Side-chain substitutions in a minibinder against acetyl-CoA carboxylase

The target is listed as acetyl-CoA carboxylase, and the chain used may be a single domain of it. The binder is a helical protein of 72 residues.

Target sequence: MNSDKEAALINERIDASFKRLPNTRYQINVVFNHYSKDFNFLMYVAHPKKRSRSIPLHTVETDDLVYLESLIKRIKAHTQLTITYTGFVGEKWPSDLQPIQKTSAVGDDTQYLKEKKRGN

Starting design: SEKELRRAISEFKQKLKEAELEGIGSIKEFKKRAQKILDDFISNNYLDMTIVAALFTVVGMLIVAHKKKLEQ

Backbone model:
């Protein structure tokens, strides 16, 4: 599947899950799984009076950041939703070498934590 | 919270155990099955992004361990 077709699939699933409910924040979260070598796209849905939830959109079966960057450009052309990145600490966009993840946010996994994480 | 994280991981591991994935001889099939279980679990629970990321790490580590087992 090329990046155009894969982006179109992700965009279709963004539209299906973006219900535009009142008082509800929607954002796209991209999770880099360094163990399985894939990028996982999810819709993050948060309401101030309810627990947050995530809706899996699509798993992109590559760790190629050039490919991811092409997907993200297509997705940004389609949606105004904020895109956040998890598991990208130390990773940079190939085109401009800027950090993908601006800071280690509270709750981000460290490399140390990811290396020992199994089970508990 | 840390309590919520431990609970989510424990519940997810139970779902993986019930699926009896240890006997799968193809890493491609193992990954497909584990990913589906994870996607279903995420969809059926109210999990914040930190917990979701941890569950992806758990599945990723299991995939690596299974691949190593199959290569023996």
């Amino acid at each position: 599947m090329n990046s155009d077709k894969e982006a179109a699939l992700i965009n279709e699933r963004i539209d299906a899950s973006f219900k535009r409910l009142p008082n509800t924040r929607y954002q796209i979260n991209v999770v880099f799984n360094h163990y399985s070598k894939d990028f996982n796209f999810l819709m993050y849905v948060a309401h101030p009076k309810k627990r947050s939830r995530s809706i899996p959109l699509h798993t992109v079966e590559t760790d190629d950041l050039v490919y991811l960057e092409s997907l993200i450009k297509r997705i940004k052309a389609h949606t105004q939703l904020t895109i956040t990145y998890t598991g990208f600490v130390g990773e940079k966009w190939p085109s401009d070498l800027q950090p993908i993840q601006k800071t280690s946010a509270v709750g981000d996994d460290t490399q140390y934590l990811k290396e020992k994480k199994r089970g508990n | 919270s840390e309590k919520e994280l431990r609970r989510a991981i424990s519940e997810f591991k139970q779902k993986l155990k019930e699926a009896e994935l240890e006997g799968i001889g193809s890493i491609k099939e193992f990954k497909k099955r584990a990913q589906k279980i994870l996607d279903d679990f995420i969809s059926n629970n109210y999990l914040d992004m930190t917990i979701v990321a941890a569950l992806f790490t758990v599945v990723g580590m299991l995939i690596v361990a299974h691949k190593k087992k199959l290569e023996q």

All structures and binding effects described here are inferred by computation, and none has been measured.

The starting design lays its second and third helices, and the loop between them, against the target's strands and adjoining loops. From helix 2, Lys31 pairs with target Asp38, while Asp39 and Ile42 meet target Pro56. In the loop, Tyr46 and Leu47 follow target residues Arg51 to Arg53. From helix 3, Met49 and Phe56 rest on the strands, and Thr57, Met61 and Val64 gather around target Tyr35.

Every substitution is made in the binder, on the best design so far, called the reference. The starting design is the first reference.

1. Tyr46→Asp replaces a loop residue that lies against target Arg51 and Arg53. The variant is predicted to bind far less strongly and is set aside. Asp46 touches target Arg51 and Ser52, and the binder shifts. Its Ala53 gains contact with target Thr86, but Ile42 leaves target Pro56, and the hydrogen bonds from Lys31 and Leu47 to the backbones of target Ser36 and Ser52 disappear. Any attraction between the acid and the arginines seems too small to offset this displacement.

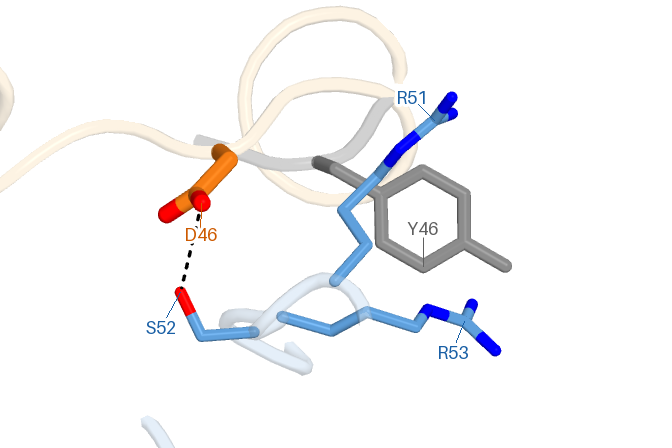
Tyr46→Asp, with the old side chain in gray, the new one in orange, and target Arg51, Ser52 and Arg53 in blue. Only one of the repeated predictions is pictured each time, with dashes for its possible hydrogen bonds; the text follows the consensus of the predictions, so the two can differ.

2. Ile42→Tyr changes a helix 2 residue nestled against target Leu42, Ser54 and Pro56. The computed verdict is that it strongly destabilizes binding, and the reference stands. No reliable placement emerges for this design, so its contacts cannot be described. The long, polar-tipped ring plausibly overfills a site suited to a compact hydrophobic side chain.

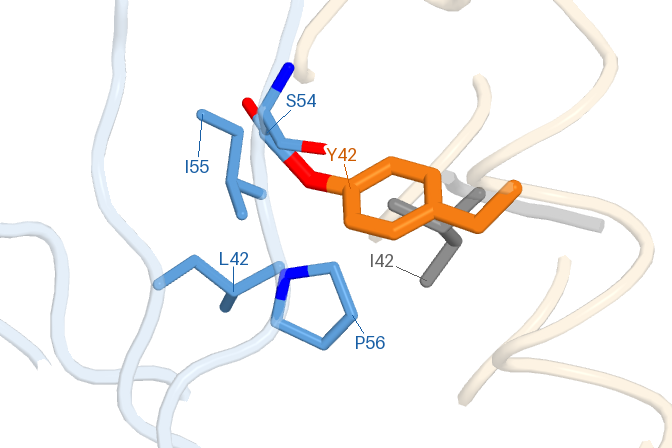
Ile42→Tyr beside target Leu42, Ser54, Ile55 and Pro56.

3. Asn45→Arg alters a loop residue that only grazes target Arg53. According to the model, it probably lowers affinity, so Asn45 stays. Arg45 makes the same marginal contact. Repulsion from the target's basic residues is possible, but the contacts do not explain the loss.

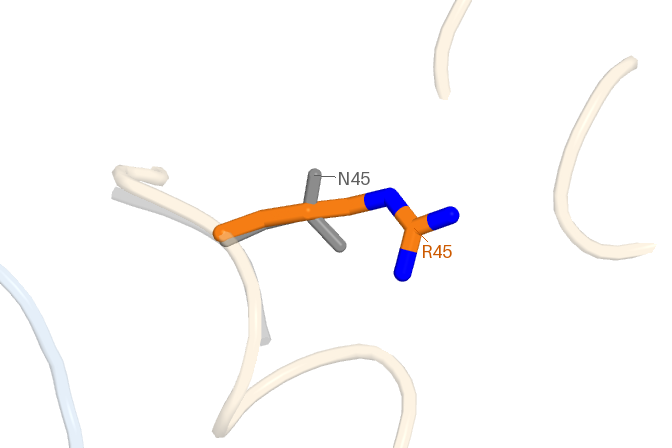
Asn45→Arg, with no target residue close enough to be drawn.

4. Met61→Asp replaces a helix 3 residue resting on target Tyr35. Compared with the reference, this variant is expected to bind worse, and it is dropped. Asp61 still touches that tyrosine. Elsewhere, binder Gln35 gains a hydrogen bond to target Thr59, and Lys31 loses its salt bridge to target Asp38. A short carboxylate, costly to strip of water, is probably a poorer cover for an aromatic ring than methionine.

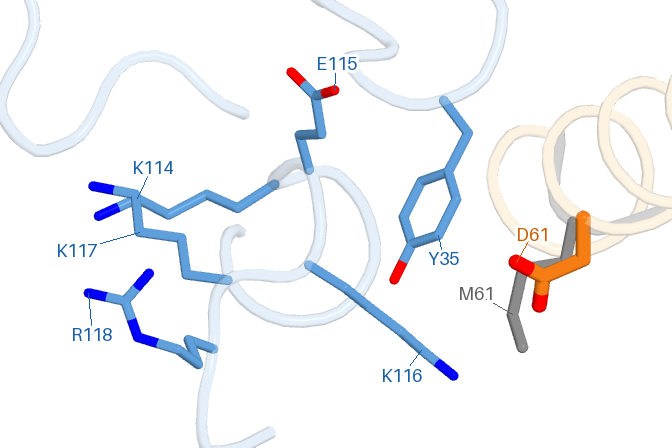
Met61→Asp with target Tyr35 and the segment from Lys114 to Arg118.

5. Met61→Lys changes the same neighbor of target Tyr35. With lysine present, modelled binding appears greatly enhanced, and this design becomes the reference. Lys61 also rests on the tyrosine, so contacts alone do not account for the gain. Unlike aspartate, lysine may preserve methionine's long nonpolar reach while holding its charge out in water. Simple charge matching is an unlikely explanation, since the nearby target segment from Lys114 to Arg118 is mostly basic, despite its Glu115.

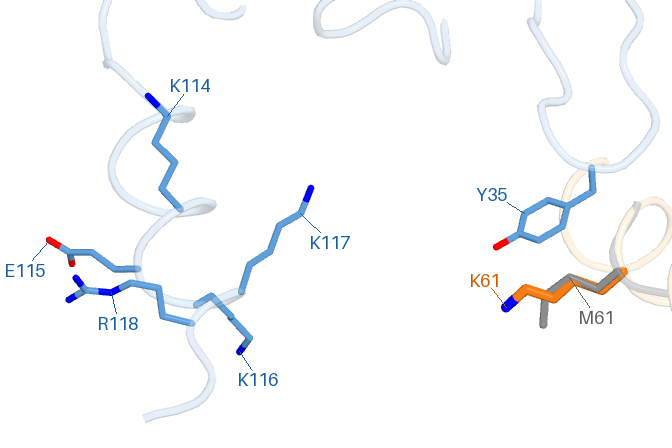
Met61→Lys with target Tyr35 and the segment from Lys114 to Arg118.

6. Lys31→Glu reverses the charge of a helix 2 residue that, in the reference, forms salt bridges with target Asp38 and Glu61. The variant is predicted to bind much less strongly, and Lys31 is kept. Glu31 has no lasting contact with the target. The likely cause is that attraction to this acidic patch has turned into repulsion.

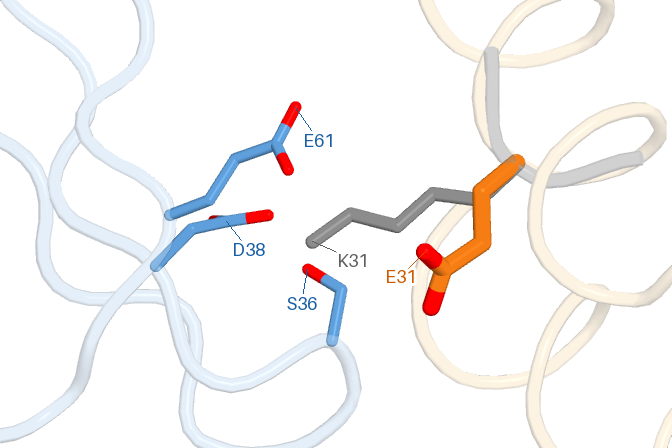
Lys31→Glu with target Ser36, Asp38 and Glu61.

7. Asp39→Ile replaces a helix 2 residue that leans on target Pro56. The computed verdict is roughly neutral for binding, and the reference is unchanged. Ile39 keeps the proline contact, the backbone of binder Leu47 gains hydrogen bonding to target Ser54, and binder Asp48 meets target Tyr44. These additions bring no clear benefit, which suggests that touching the proline here does not require a hydrophobic residue.

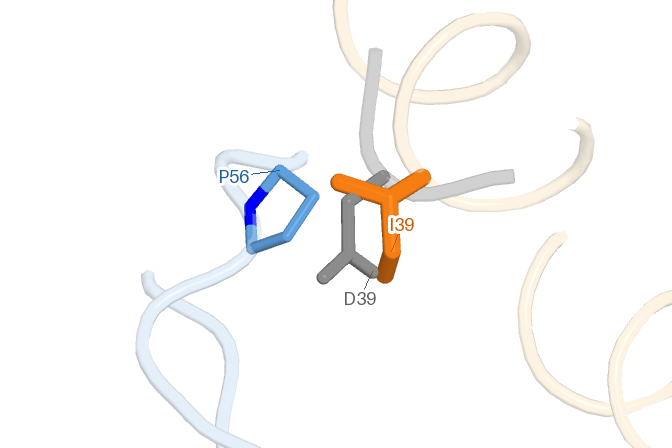
Asp39→Ile beside target Pro56.

8. Tyr46→His exchanges the loop ring that lies along target Arg51 and Arg53, at a residue whose backbone now hydrogen-bonds to that Arg51. In the model, affinity is probably little altered, and Tyr46 stays. His46 preserves all these contacts, so the smaller ring seems an adequate surface for the arginines.

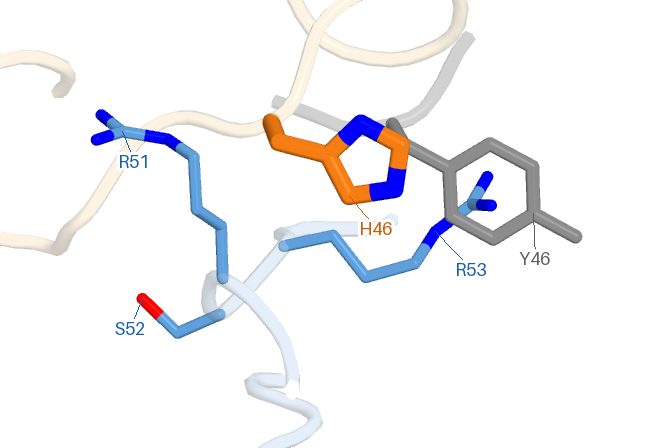
Tyr46→His with target Arg51, Ser52 and Arg53.

9. Gln35→Asn shortens a helix 2 side chain that brushes target Asn40 and Thr59. Next to the reference, the variant is predicted to bind worse, and it is not retained. Asn35 makes no persistent contact. With one methylene fewer, the amide probably falls short of its polar partners.

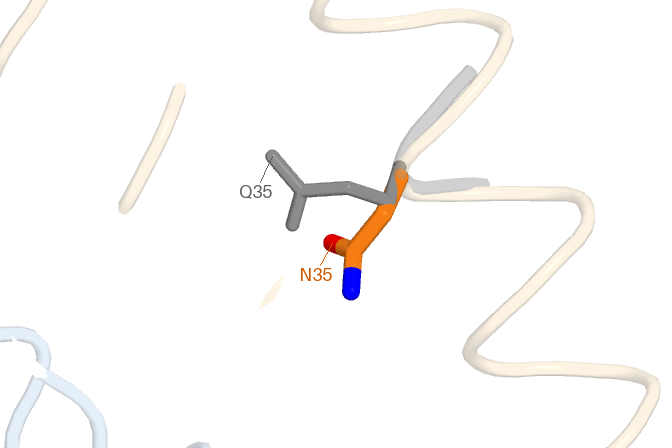
Gln35→Asn, with the old binder laid onto the new pose and no target residue near enough to be drawn.

10. Phe56→His changes a helix 3 residue that covers target Val31, Asn40 and Leu42 and hydrogen-bonds through its backbone to target Asn33. With histidine present, computed binding appears enhanced, and this design, which also carries Lys61, becomes the reference. His56 keeps the same contacts, while binder Gln35 now hydrogen-bonds to target Asn40 and settles against target Thr59. A smaller, more polar ring may suit this partly polar surface and let the glutamine approach.

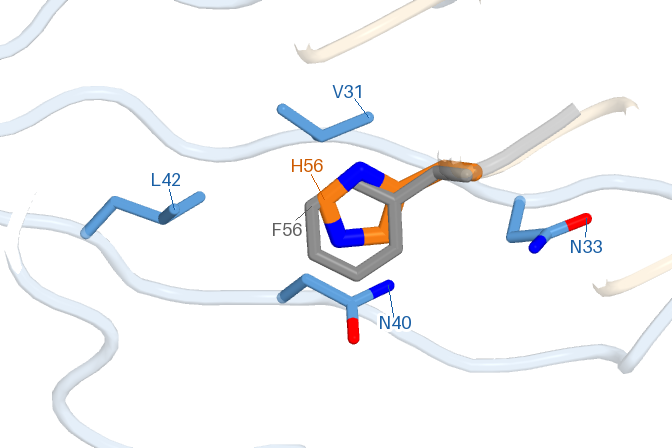
Phe56→His with target Val31, Asn33, Asn40 and Leu42.

11. Tyr46→Arg puts a positive charge where the ring meets target Arg51 and Arg53. The variant is expected to bind about as strongly, so the reference holds. Arg46 touches both arginines and hydrogen-bonds to the backbone of target Arg51. Its charge lies close to that of target Arg53, however, which loses its hydrogen bond with the backbone of binder Ser43. Gains and costs may cancel.

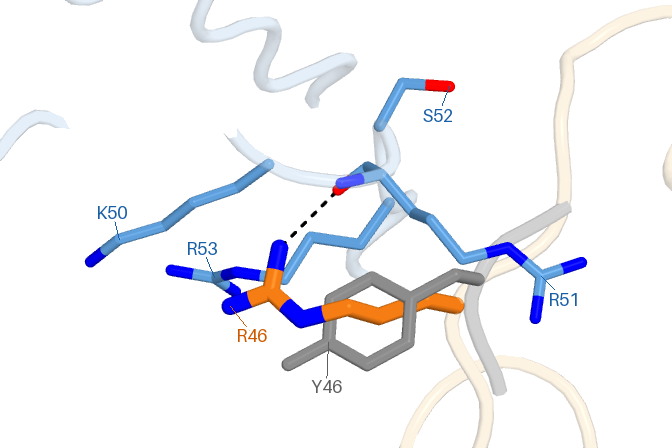
Tyr46→Arg with target Lys50, Arg51, Ser52 and Arg53.

12. Tyr46→Gln offers an uncharged amide to the same two target arginines. The modelled effect on binding is about neutral, and the substitution is not carried forward. Gln46 contacts only target Arg51, and the bond from binder Ser43 to target Arg53 is again absent. Neither that bond nor an aromatic ring appears essential.

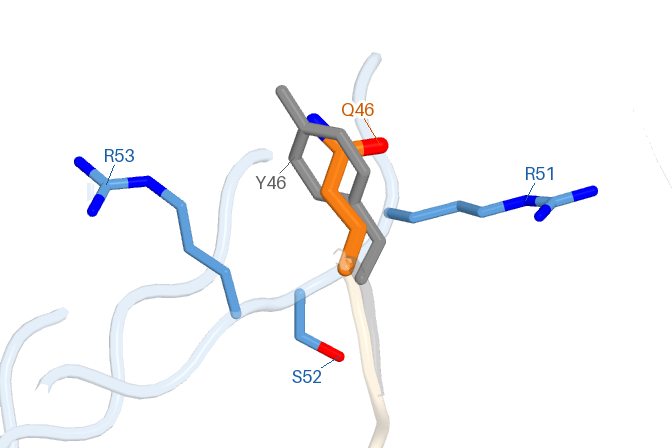
Tyr46→Gln with target Arg51, Ser52 and Arg53.

13. Met49→Arg replaces a helix 3 residue lying on target Asn29 and Tyr44. By the model's estimate, affinity hardly changes, and Met49 stays. Arg49 keeps both contacts and adds hydrogen bonds to target Gln27 and Thr84. Binder Lys61 gains a salt bridge to target Glu115, but Leu47 loses its backbone bond with target Ser52. The new polar links may only repay that loss and the cost of displacing water.

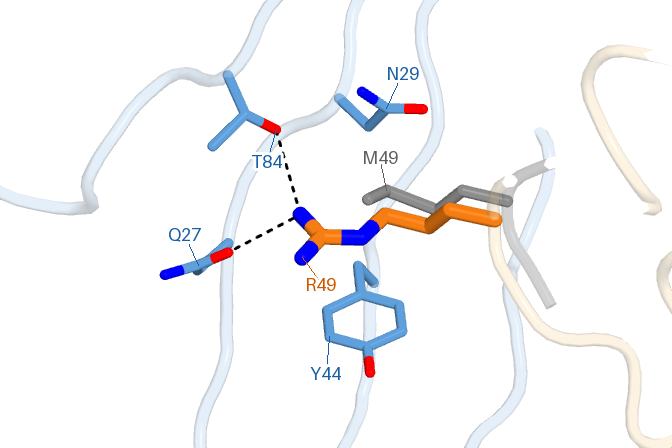
Met49→Arg with target Gln27, Asn29, Tyr44 and Thr84.

14. Ala53→Thr enlarges a helix 3 residue that scarcely reaches target Val31 and Thr86. The variant is predicted to bind about as well as the reference, which remains in place. Thr53 sits against target Thr86, and binder Thr50 meets target Val106. There seems to be room for a slightly larger side chain, but little reward for filling it.

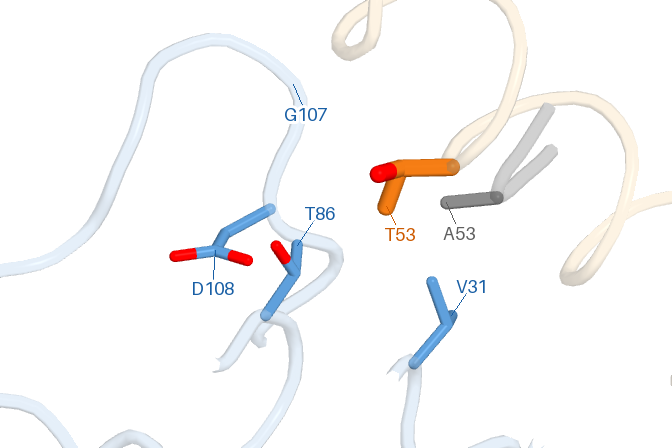
Ala53→Thr with target Val31, Thr86, Gly107 and Asp108.

15. Tyr46→Glu places an acid where the ring contacts target Arg51 and Arg53. In its presence, modelled binding appears essentially unaffected, and Tyr46 is retained. Glu46 touches only target Arg51. Binder Val52 gains contact with target Leu42, while Ser43 loses its bond to target Arg53. Negative charge alone therefore seems not to explain the result with aspartate. Its shorter side chain may be responsible, although it was tested on an earlier reference.

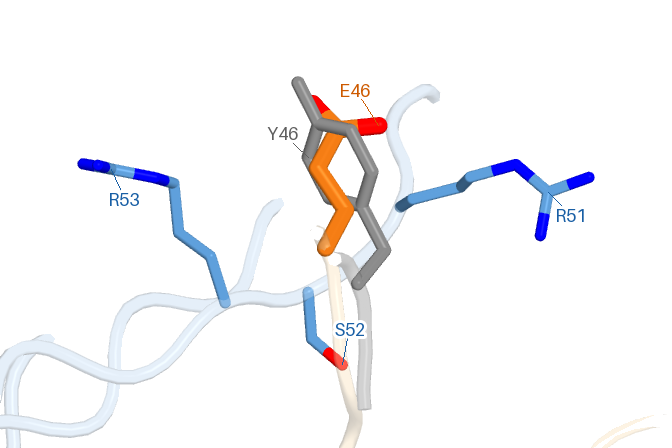
Tyr46→Glu with target Arg51, Ser52 and Arg53.

16. Leu47→Asp changes the loop residue whose backbone pairs with that of target Ser52. The variant is predicted to bind far less strongly and is set aside. Asp47 merely skims target residues 51 to 54, and the pairing is gone, as are the hydrogen bonds from binder Lys31 to target Ser36 and from binder Ser43 to target Arg53. Because design 13 loses the same pairing without a net penalty, leucine probably has a wider role, perhaps in holding the loop's shape.

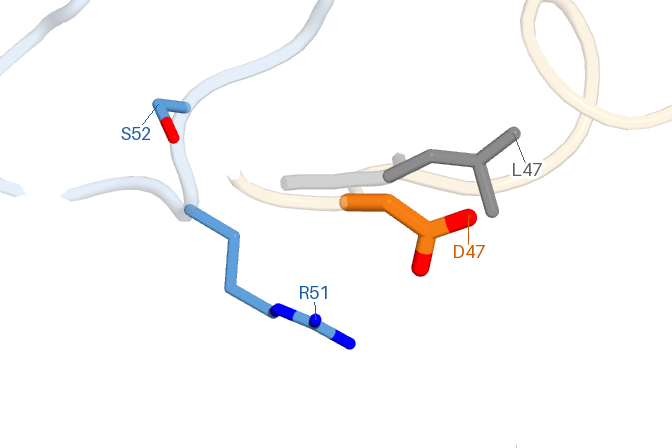
Leu47→Asp with target Arg51 and Ser52.

17. Ser43→Glu alters a helix 2 residue whose backbone hydrogen-bonds to target Arg53. The computed verdict is close to neutral for binding, and Ser43 stays. Glu43 keeps the bond, as a backbone interaction allows, and reaches target Pro56, while binder Thr50 touches target Gly107. These added contacts may be too peripheral to matter.

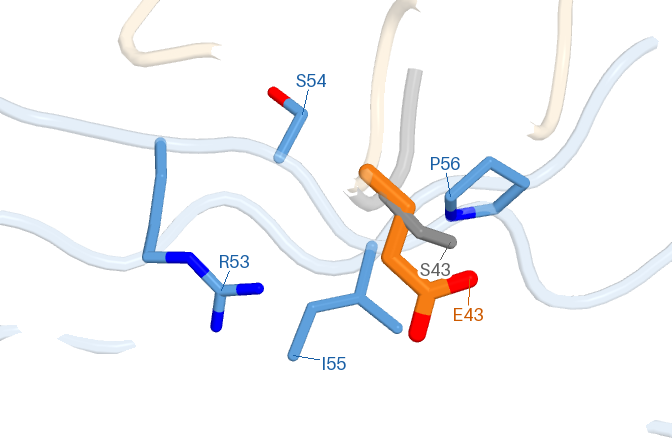
Ser43→Glu with target Arg53, Ser54, Ile55 and Pro56.

The best of the series is design 10, which carries Met61→Lys and Phe56→His. It is predicted to bind far better than the starting design, and its interface is modelled with confidence.

Final design: SEKELRRAISEFKQKLKEAELEGIGSIKEFKKRAQKILDDFISNNYLDMTIVAALHTVVGKLIVAHKKKLEQ

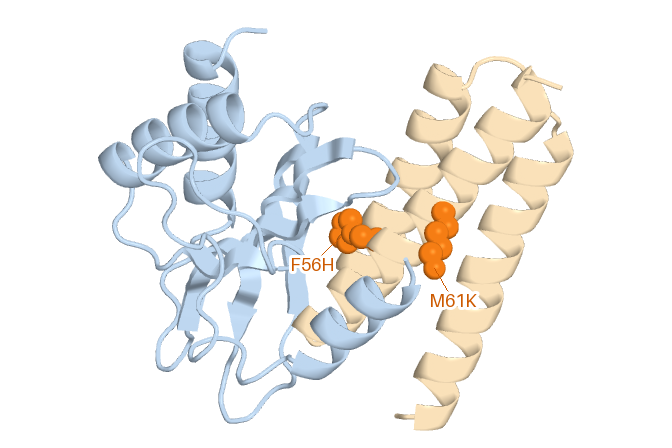
The final complex, with the target in pale blue, the binder in pale orange, and the substituted side chains His56 and Lys61 as orange spheres.

For this target, the predictions favor a helix 2 with a positive residue at position 31 facing target Asp38 and Glu61, an amide of glutamine's length at 35 reaching target Asn40 and Thr59, and a compact hydrophobic residue at 42 against target Leu42, Ser54 and Pro56. In helix 3, they favor histidine over phenylalanine at 56, on the mixed surface of target Val31, Asn40 and Leu42, and lysine at 61, against target Tyr35. Binder Thr57 and Val64 also contact that tyrosine, but remain untested. In the loop, they favor keeping Leu47, with its backbone paired to target Ser52.

Binder positions 39, 43, 49 and 53 tolerate the substitutions tried, and 46 accepts histidine, arginine, glutamine or glutamate, but extra contacts at these sites bring no clear predicted gain. The predictions weigh against aspartate at 46, 47 or 61, charge reversal at 31, a shorter amide at 35, a bulky ring at 42 and arginine at 45.